A tyrosine on a central helix is the most distinctive residue of this site, offering a binder both an aromatic face and a hydroxyl group. The target is an ENT domain-containing protein from Bdelloidea, possibly represented here by a single domain. All structures and outcomes below were computed predictions, and none was measured in a laboratory.

Target sequence: MSSRRRQKRAQLRAMESLAYSSTLSYLRAHNDYDQDAKQIIEHLRSLLHISSHRHLAELKRIINDEELERLVSLKHLGESHLKQKWIELEEKEGDEDNKINTSVNNSTTTRKKFKGT

Starting minibinder sequence: DDDDDDDDDDDDDIEIIMRLASIIKVLYRFYTRLFVKKMRELAKSSDGGDDDDEEELREIMRIFREAMRTLEEMMEFLEELWRRIRRRRR

Co-folded model of the target and the binder:
């Protein structure tokens, strides 16, 4: 296997990863988890071989992203319901203890420390 | 030495090109559809030139541009691979 071929495959993988991350950020910014969003995510996970661990990490990132949260907060259109769909998706993928206390891991409550991550 | 992997390079490059093209087509259509939908929603509510409306528009434009930049990188890589195939077939 030549160094050029290995480099091309690494570059392709980096672009695929960035495309997946960008797609999830874009969907979160629009705050619409509808049937189209579900279909594109399922298609990309299969096409790009996105592991469940990777998908879970990306969901946590977009839920806790301060820039995306600020944009979503500018809208008053049932935002809690839409954000809840993203949280439910992340919880199913994690299934483990990703947040024992819905609000906080510690005694610290619902005012969640998003800025720590 | 430059000719090693000639057959494998063409097949590998074509496979990568087809993979990139498939991804680009799906994402481009999806990103632009969502962008147009959001711009229509903002145009309906934006009639006073409110500073908050302009800031929201700028942030949505920034996020769209970031998403499109990823597609641009994939297109540039695809075009490079295609150029390499043409050079081999001359």
């Amino acid at each position: 296997m030549s160094s050029r071929r290995r480099q091309k495959r690494a570059q392709l993988r980096a672009m695929e990863s960035l495309a997946y991350s960008s797609t999830l950020s874009y969907l979160r910014a629009h705050n619409d988890y509808d049937q189209d969003a579900k279909q594109i995510i399922e298609h990309l996970r299969s096409l790009l071989h996105i592991s469940s661990h990777r998908h879970l990490a990306e969901l946590k990132r977009i839920i806790n992203d301060e820039e995306l949260e600020r944009l979503v907060s500018l809208k008053h259109l049932g935002e809690s319901h839409l954000k809840q769909k993203w949280i439910e998706l992340e919880e199913k993928e994690g299934d483990e203890d990703n947040k024992i206390n819905t609000s906080v891991n510690n005694s610290t409550t619902t005012r969640k420390k998003f800025k720590g991550t | 030495d430059d000719d090693d992997d000639d057959d494998d390079d063409d097949d590998d490059d074509i496979e990568i090109i087809m993979r990139l093209a498939s991804i680009i087509k799906v994402l481009y259509r999806f990103y632009t559809r969502l962008f147009v939908k959001k711009m229509r929603e903002l145009a309906k509510s934006s009639d006073g030139g409110d500073d908050d409306d302009e800031e929201e528009l700028r942030e949505i434009m920034r996020i769209f541009r970031e998403a499109m930049r990823t597609l641009e990188e994939m297109m540039e890589f695809l075009e490079e691979l295609w150029r390499r195939i043409r050079r081999r077939r001359r």

The 90-residue binder laid two helices across the target, flanking its Tyr26. Each variant was compared with the template, meaning the best design up to that point.

The first replacement, E59V, altered a glutamate in the binder's second helix that formed a salt bridge with target Arg70. Taken on its own, it appeared to favor binding in the prediction, and it was carried forward. Val59 rested against target Glu67 and Leu71, while binder Arg19 gained contacts with target Leu12 and His49. A compact nonpolar group probably suited this surface better than a flexible charged one.

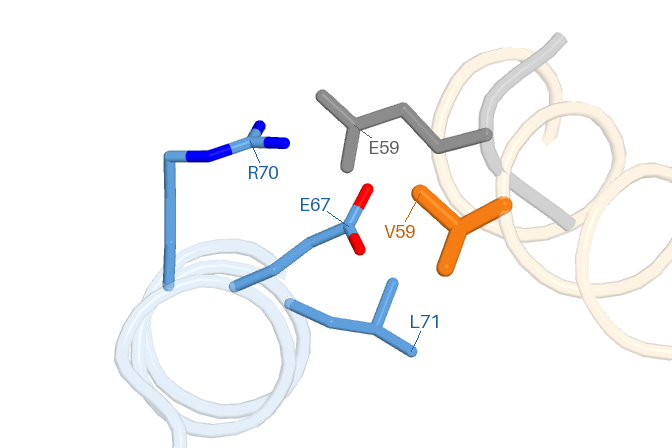
E59V beside target Glu67, Arg70 and Leu71, with the old side chain gray, the new one orange and target residues blue. Only one of the repeated predictions is pictured each time, with dashes for its possible hydrogen bonds; the text follows the consensus of the predictions, so the two can differ.

F77H changed a second-helix phenylalanine lying against target Lys8, Gln11 and Met15. The modelled mutant looked like a large step backward and was discarded. His77 only grazed Gln11, suggesting that the smaller, more polar ring could not cover the methionine and the neighboring aliphatic stems.

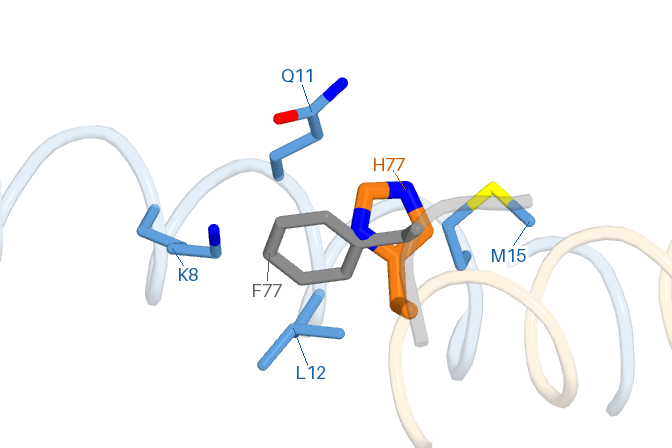
F77H with target Lys8, Gln11, Leu12 and Met15.

I63L exchanged isomers where the second helix met target Ser25 and Tyr26. This variant was predicted to bind more tightly and became the template. Leu63 kept the same partners, and binder Leu27 gained contact with target Leu47. The contacts hardly explained the gain, although leucine's greater helix propensity may have contributed.

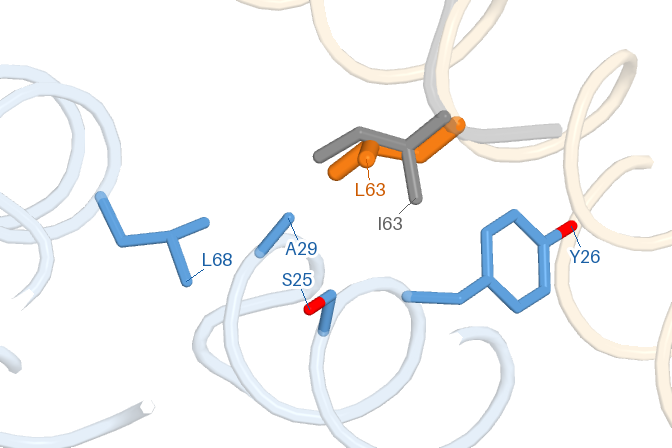
I63L with target Ser25, Tyr26, Ala29 and Leu68.

In the first helix, I23H replaced an isoleucine touching target Glu16, Leu47 and Leu48. The complex was expected to form about as readily, so the template stood. His23 retained those neighbors and hydrogen-bonded to Glu16, perhaps offsetting the cost of placing a polar ring beside leucines.

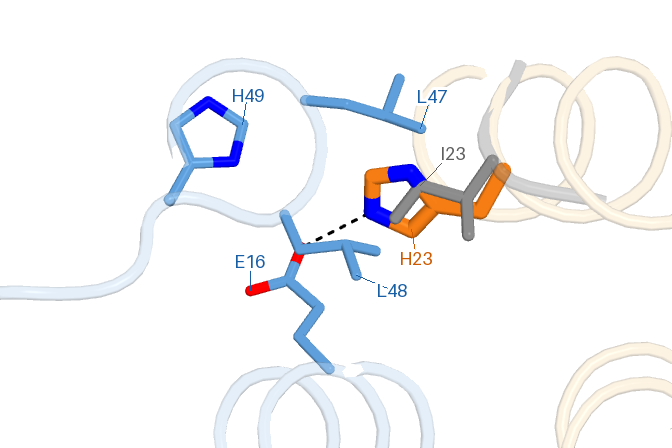
I23H with target Glu16, Leu47, Leu48 and His49.

D9E lengthened an early first-helix aspartate that brushed target Lys8. Placed in the template, it left predicted binding where it was and was not kept. Glu9 formed a salt bridge with target Arg4, but such peripheral pairs often yield little because water competes for both charges.

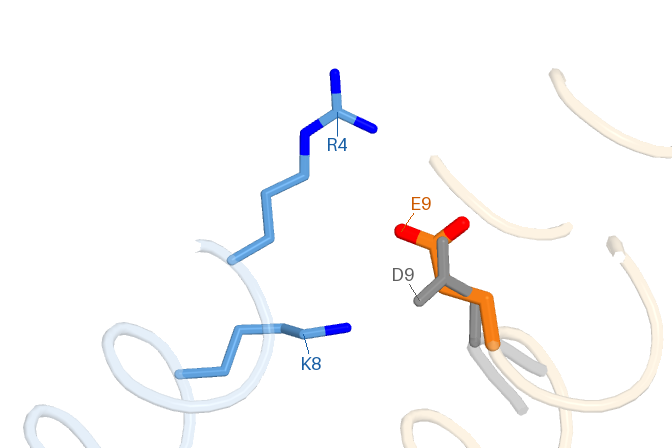
D9E with target Arg4 and Lys8.

Y31L removed a first-helix tyrosine that hydrogen-bonded to target Thr23 and lay against both it and Tyr26. By itself, the replacement appeared neutral in the model and was set aside. Leu31 lost Thr23 but preserved the side-chain contact and backbone hydrogen bond with Tyr26, which may have mattered more.

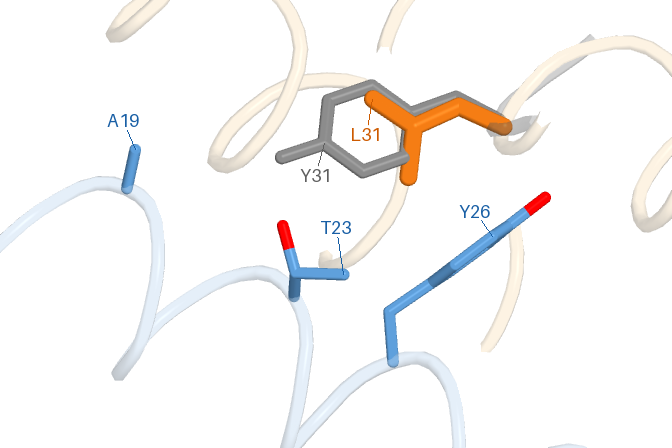
Y31L with target Ala19, Thr23 and Tyr26.

One helical turn along, F35M altered a residue whose backbone hydrogen-bonded to target Tyr26. The mutant looked no different in computed binding and was not adopted. Met35 kept the bond, as would be expected of a main-chain interaction.

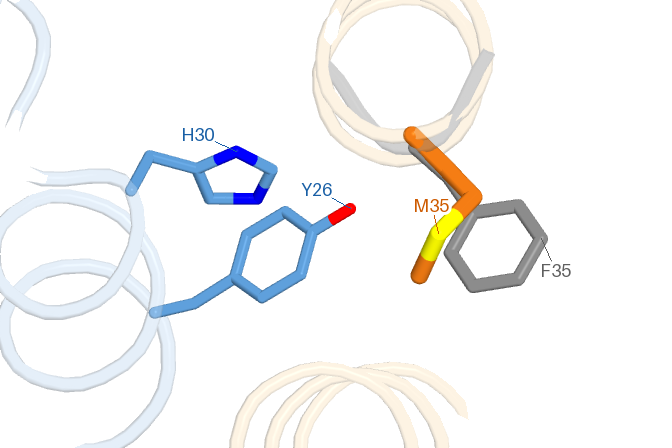
F35M with target Tyr26 and His30.

D6P fell in the binder's acidic N-terminal loop, where the aspartate had no lasting contact with the target. The variant was predicted to bind just like the template, which was retained. Pro6 also stayed clear of the target, and a loop could presumably accommodate its rigid ring.

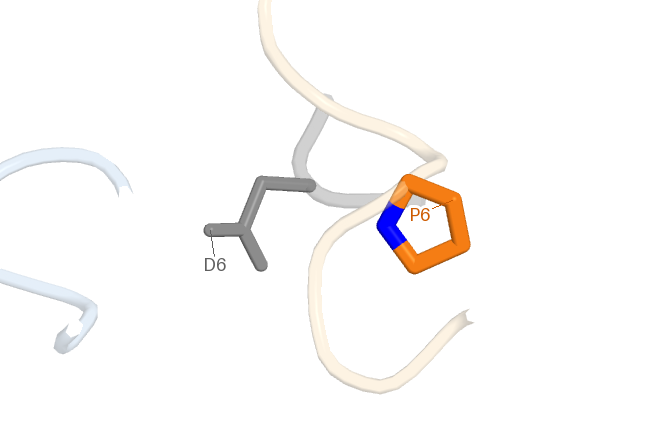
D6P, with the old binder overlaid on the new pose and no target residue near enough to draw.

L27P introduced proline into the first helix, at a leucine touching target Leu47. The complex was expected to form far less readily, and the variant was dropped. Pro27 made no stable contact, and binder Val26 also lost Leu47. Lacking an amide hydrogen, proline probably distorted the helix as well as removing a hydrophobic contact.

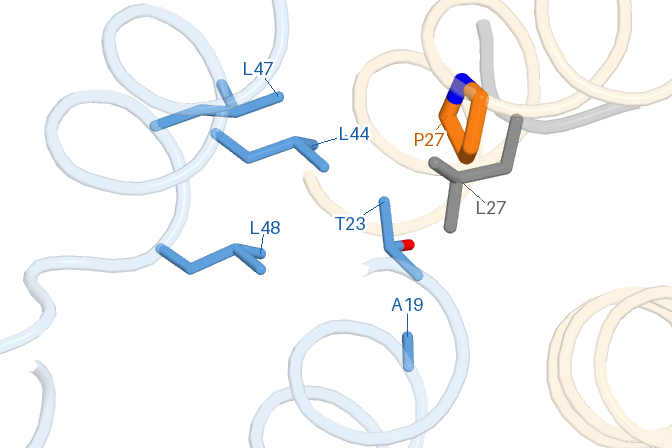
L27P with target Ala19, Thr23, Leu44, Leu47 and Leu48.

E73K reversed the charge of a second-helix residue that skimmed target Met15 and Leu18. In the template, it left modelled binding essentially unchanged and went no further. Lys73 was equally marginal, and neither of these uncharged neighbors offered an obvious reason to prefer one sign.

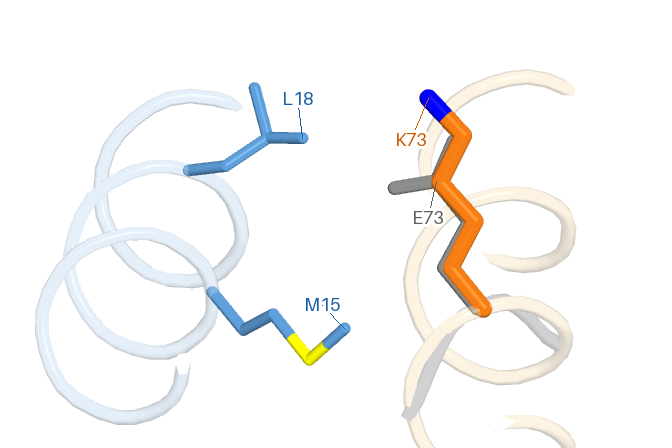
E73K with target Met15 and Leu18.

F30L shrank a first-helix side chain resting on target Thr23 and Ile40. Considered alone, it appeared neutral for predicted binding and was not retained. Leu30 gave up Thr23 but still reached Ile40, so a smaller hydrophobic group apparently sufficed.

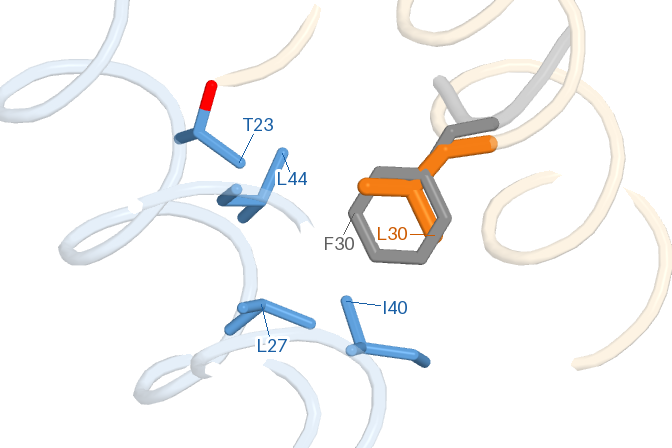
F30L with target Thr23, Leu27, Ile40 and Leu44.

F77H was then tested in the template containing Leu63, where the phenylalanine still touched target Lys8, Gln11 and Met15. The modelled mutant looked like a step backward, though a smaller one than before, and was discarded. His77 held only Met15 this time, again suggesting that histidine covered this patch less well.

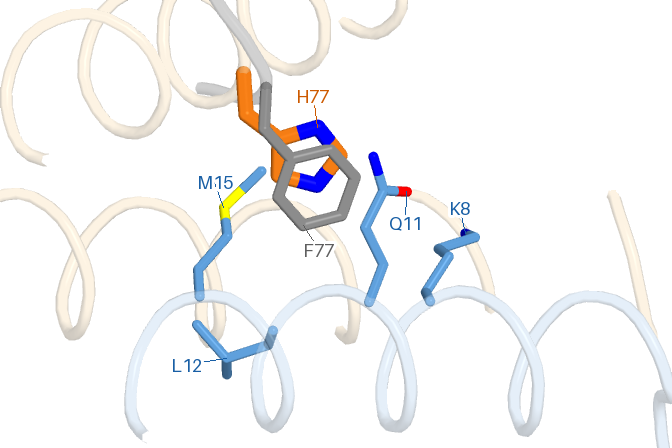
F77H in the Leu63 template, with target Lys8, Gln11, Leu12 and Met15.

E56Q neutralized a second-helix glutamate that touched target Leu71 and formed a salt bridge with Lys75. Predicted binding matched that of the template, which stayed in place. Gln56 instead hydrogen-bonded to the backbone of target Ala29 and His30, possibly trading one polar interaction for another of similar worth.

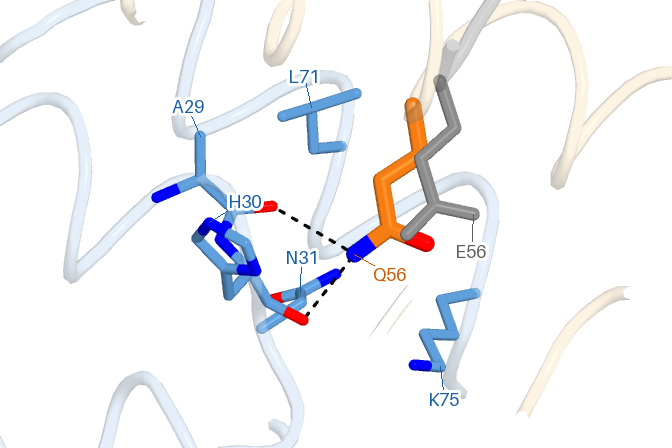
E56Q with target Ala29, His30, Asn31, Leu71 and Lys75.

F35L revisited the first-helix residue whose backbone bonded to target Tyr26. The complex was expected to form as readily as before, and the replacement was passed over. Like methionine, leucine preserved the bond, implying that the aromatic ring was dispensable.

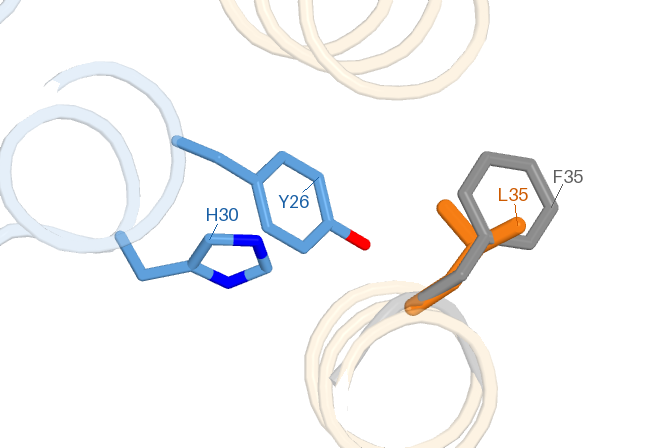
F35L with target Tyr26 and His30.

K38A truncated a lysine, late in the first helix, that lay against target His30. Introduced into the template, it shifted predicted binding sharply for the worse and was rejected. Ala38 had no persistent partner, and binder Ile60 and Leu27 lost target Ala29 and Leu47, respectively. The lysine's long stem may have steadied the binder's seating, although its own contact seemed modest for so large an effect.

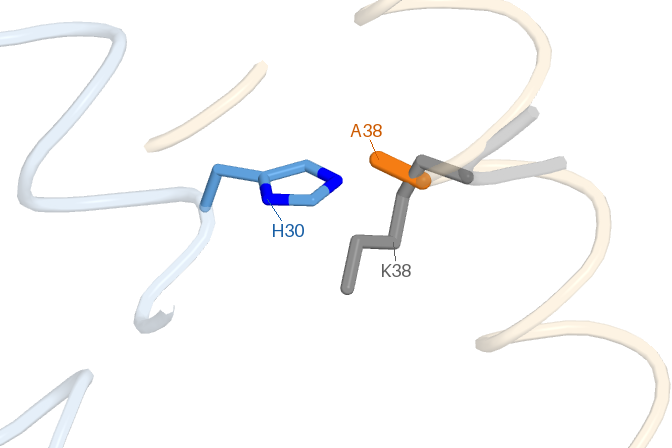
K38A with target His30.

V59R put a long, positive side chain in place of the valine touching target Glu67 and Leu71. On its own, it appeared to disfavor modelled binding strongly, and valine was kept. Arg59 retained only Leu71, with no salt bridge to Glu67, while binder Arg19 lost target Leu12 and His49. Bulk and the nearby charge of target Arg70 may both have interfered, consistent with valine outperforming glutamate too.

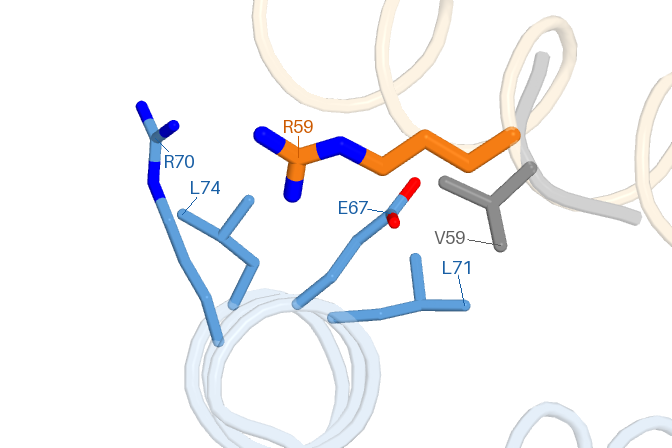
V59R with target Glu67, Arg70, Leu71 and Leu74.

E55R reversed a second-helix charge in glancing contact with target Leu74. The mutant looked equivalent in the prediction and was not taken up. Arg55 merely brushed target Leu71 and Leu74, and was probably too exposed for its charge to matter.

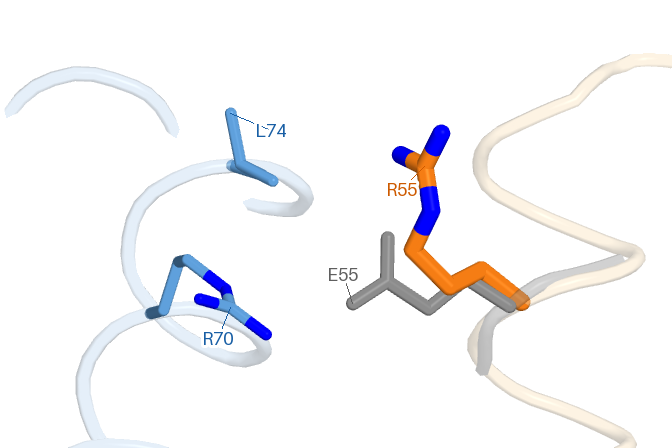
E55R with target Arg70 and Leu74.

D52I placed a hydrophobic residue early in the second helix, where aspartate touched target Leu74. The variant was predicted to bind much like the template, which was left unchanged. Ile52 met the same leucine, perhaps burying too little surface at this edge to help.

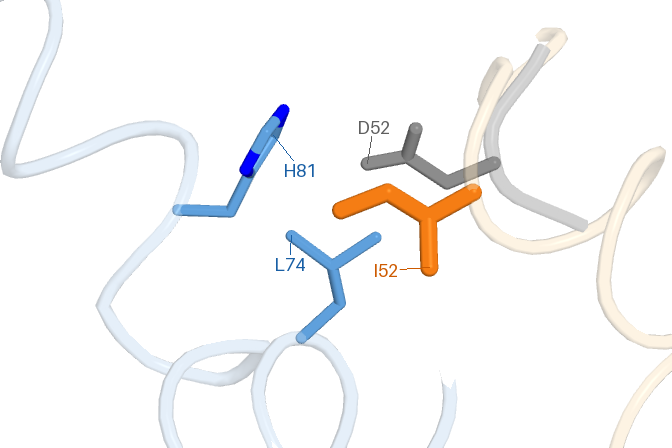
D52I with target Leu74 and His81.

D8Q removed a charge from the N-terminal loop, at a residue just within reach of target Arg5. The complex was expected to form about as readily, and the replacement was not kept. Gln8 settled against Arg5, but the closer contact may only have compensated for lost electrostatic attraction.

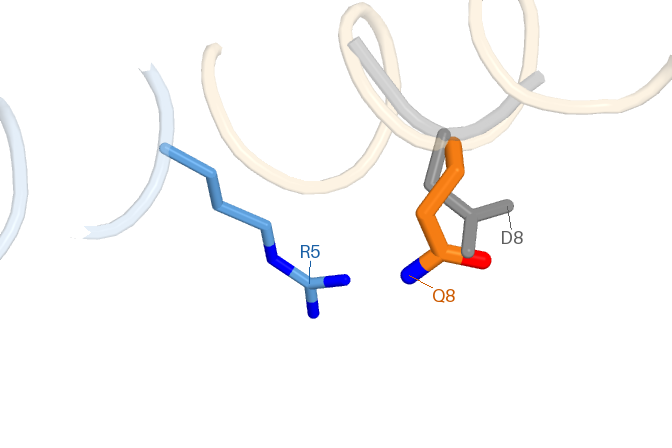
D8Q with target Arg5.

The best design overall therefore carried E59V and I63L. It was predicted to bind far better than the starting design, and its interface was modelled with confidence.

Final sequence: DDDDDDDDDDDDDIEIIMRLASIIKVLYRFYTRLFVKKMRELAKSSDGGDDDDEEELRVIMRLFREAMRTLEEMMEFLEELWRRIRRRRR

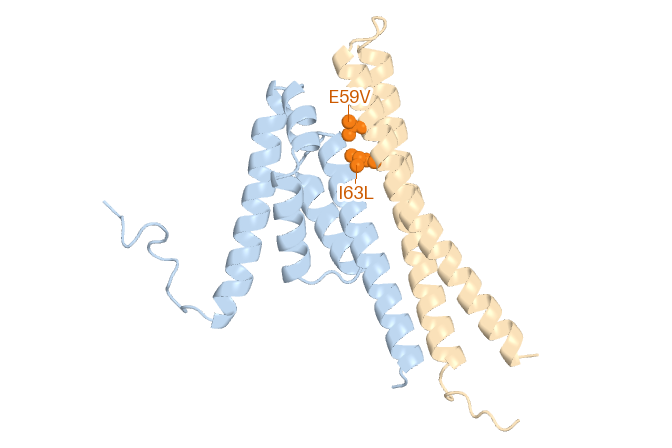
The final complex, with the target pale blue, the binder pale orange and side chains differing from the start shown as orange spheres.

Taken together, the predictions favored a largely nonpolar interface along both binder helices. In the second, they preferred compact valine at position 59 against target Glu67 and Leu71, leucine at 63 against target Ser25 and Tyr26, and phenylalanine at 77 over target Lys8, Gln11 and Met15. In the first, they favored keeping Leu27 beside target Leu47 and Lys38 against target His30, although each was tested against only one alternative. Binder positions 30, 31 and 35 accepted leucine in place of an aromatic ring, and position 23 accepted histidine. Binder Asp12, Asp13 and Glu15 complemented the target's basic N-terminal helix but were never varied, while the peripheral charge changes tested made little difference. The predictions argued against either charged residue tried at position 59, histidine at 77, proline within the helix at 27, and shortening Lys38 to alanine.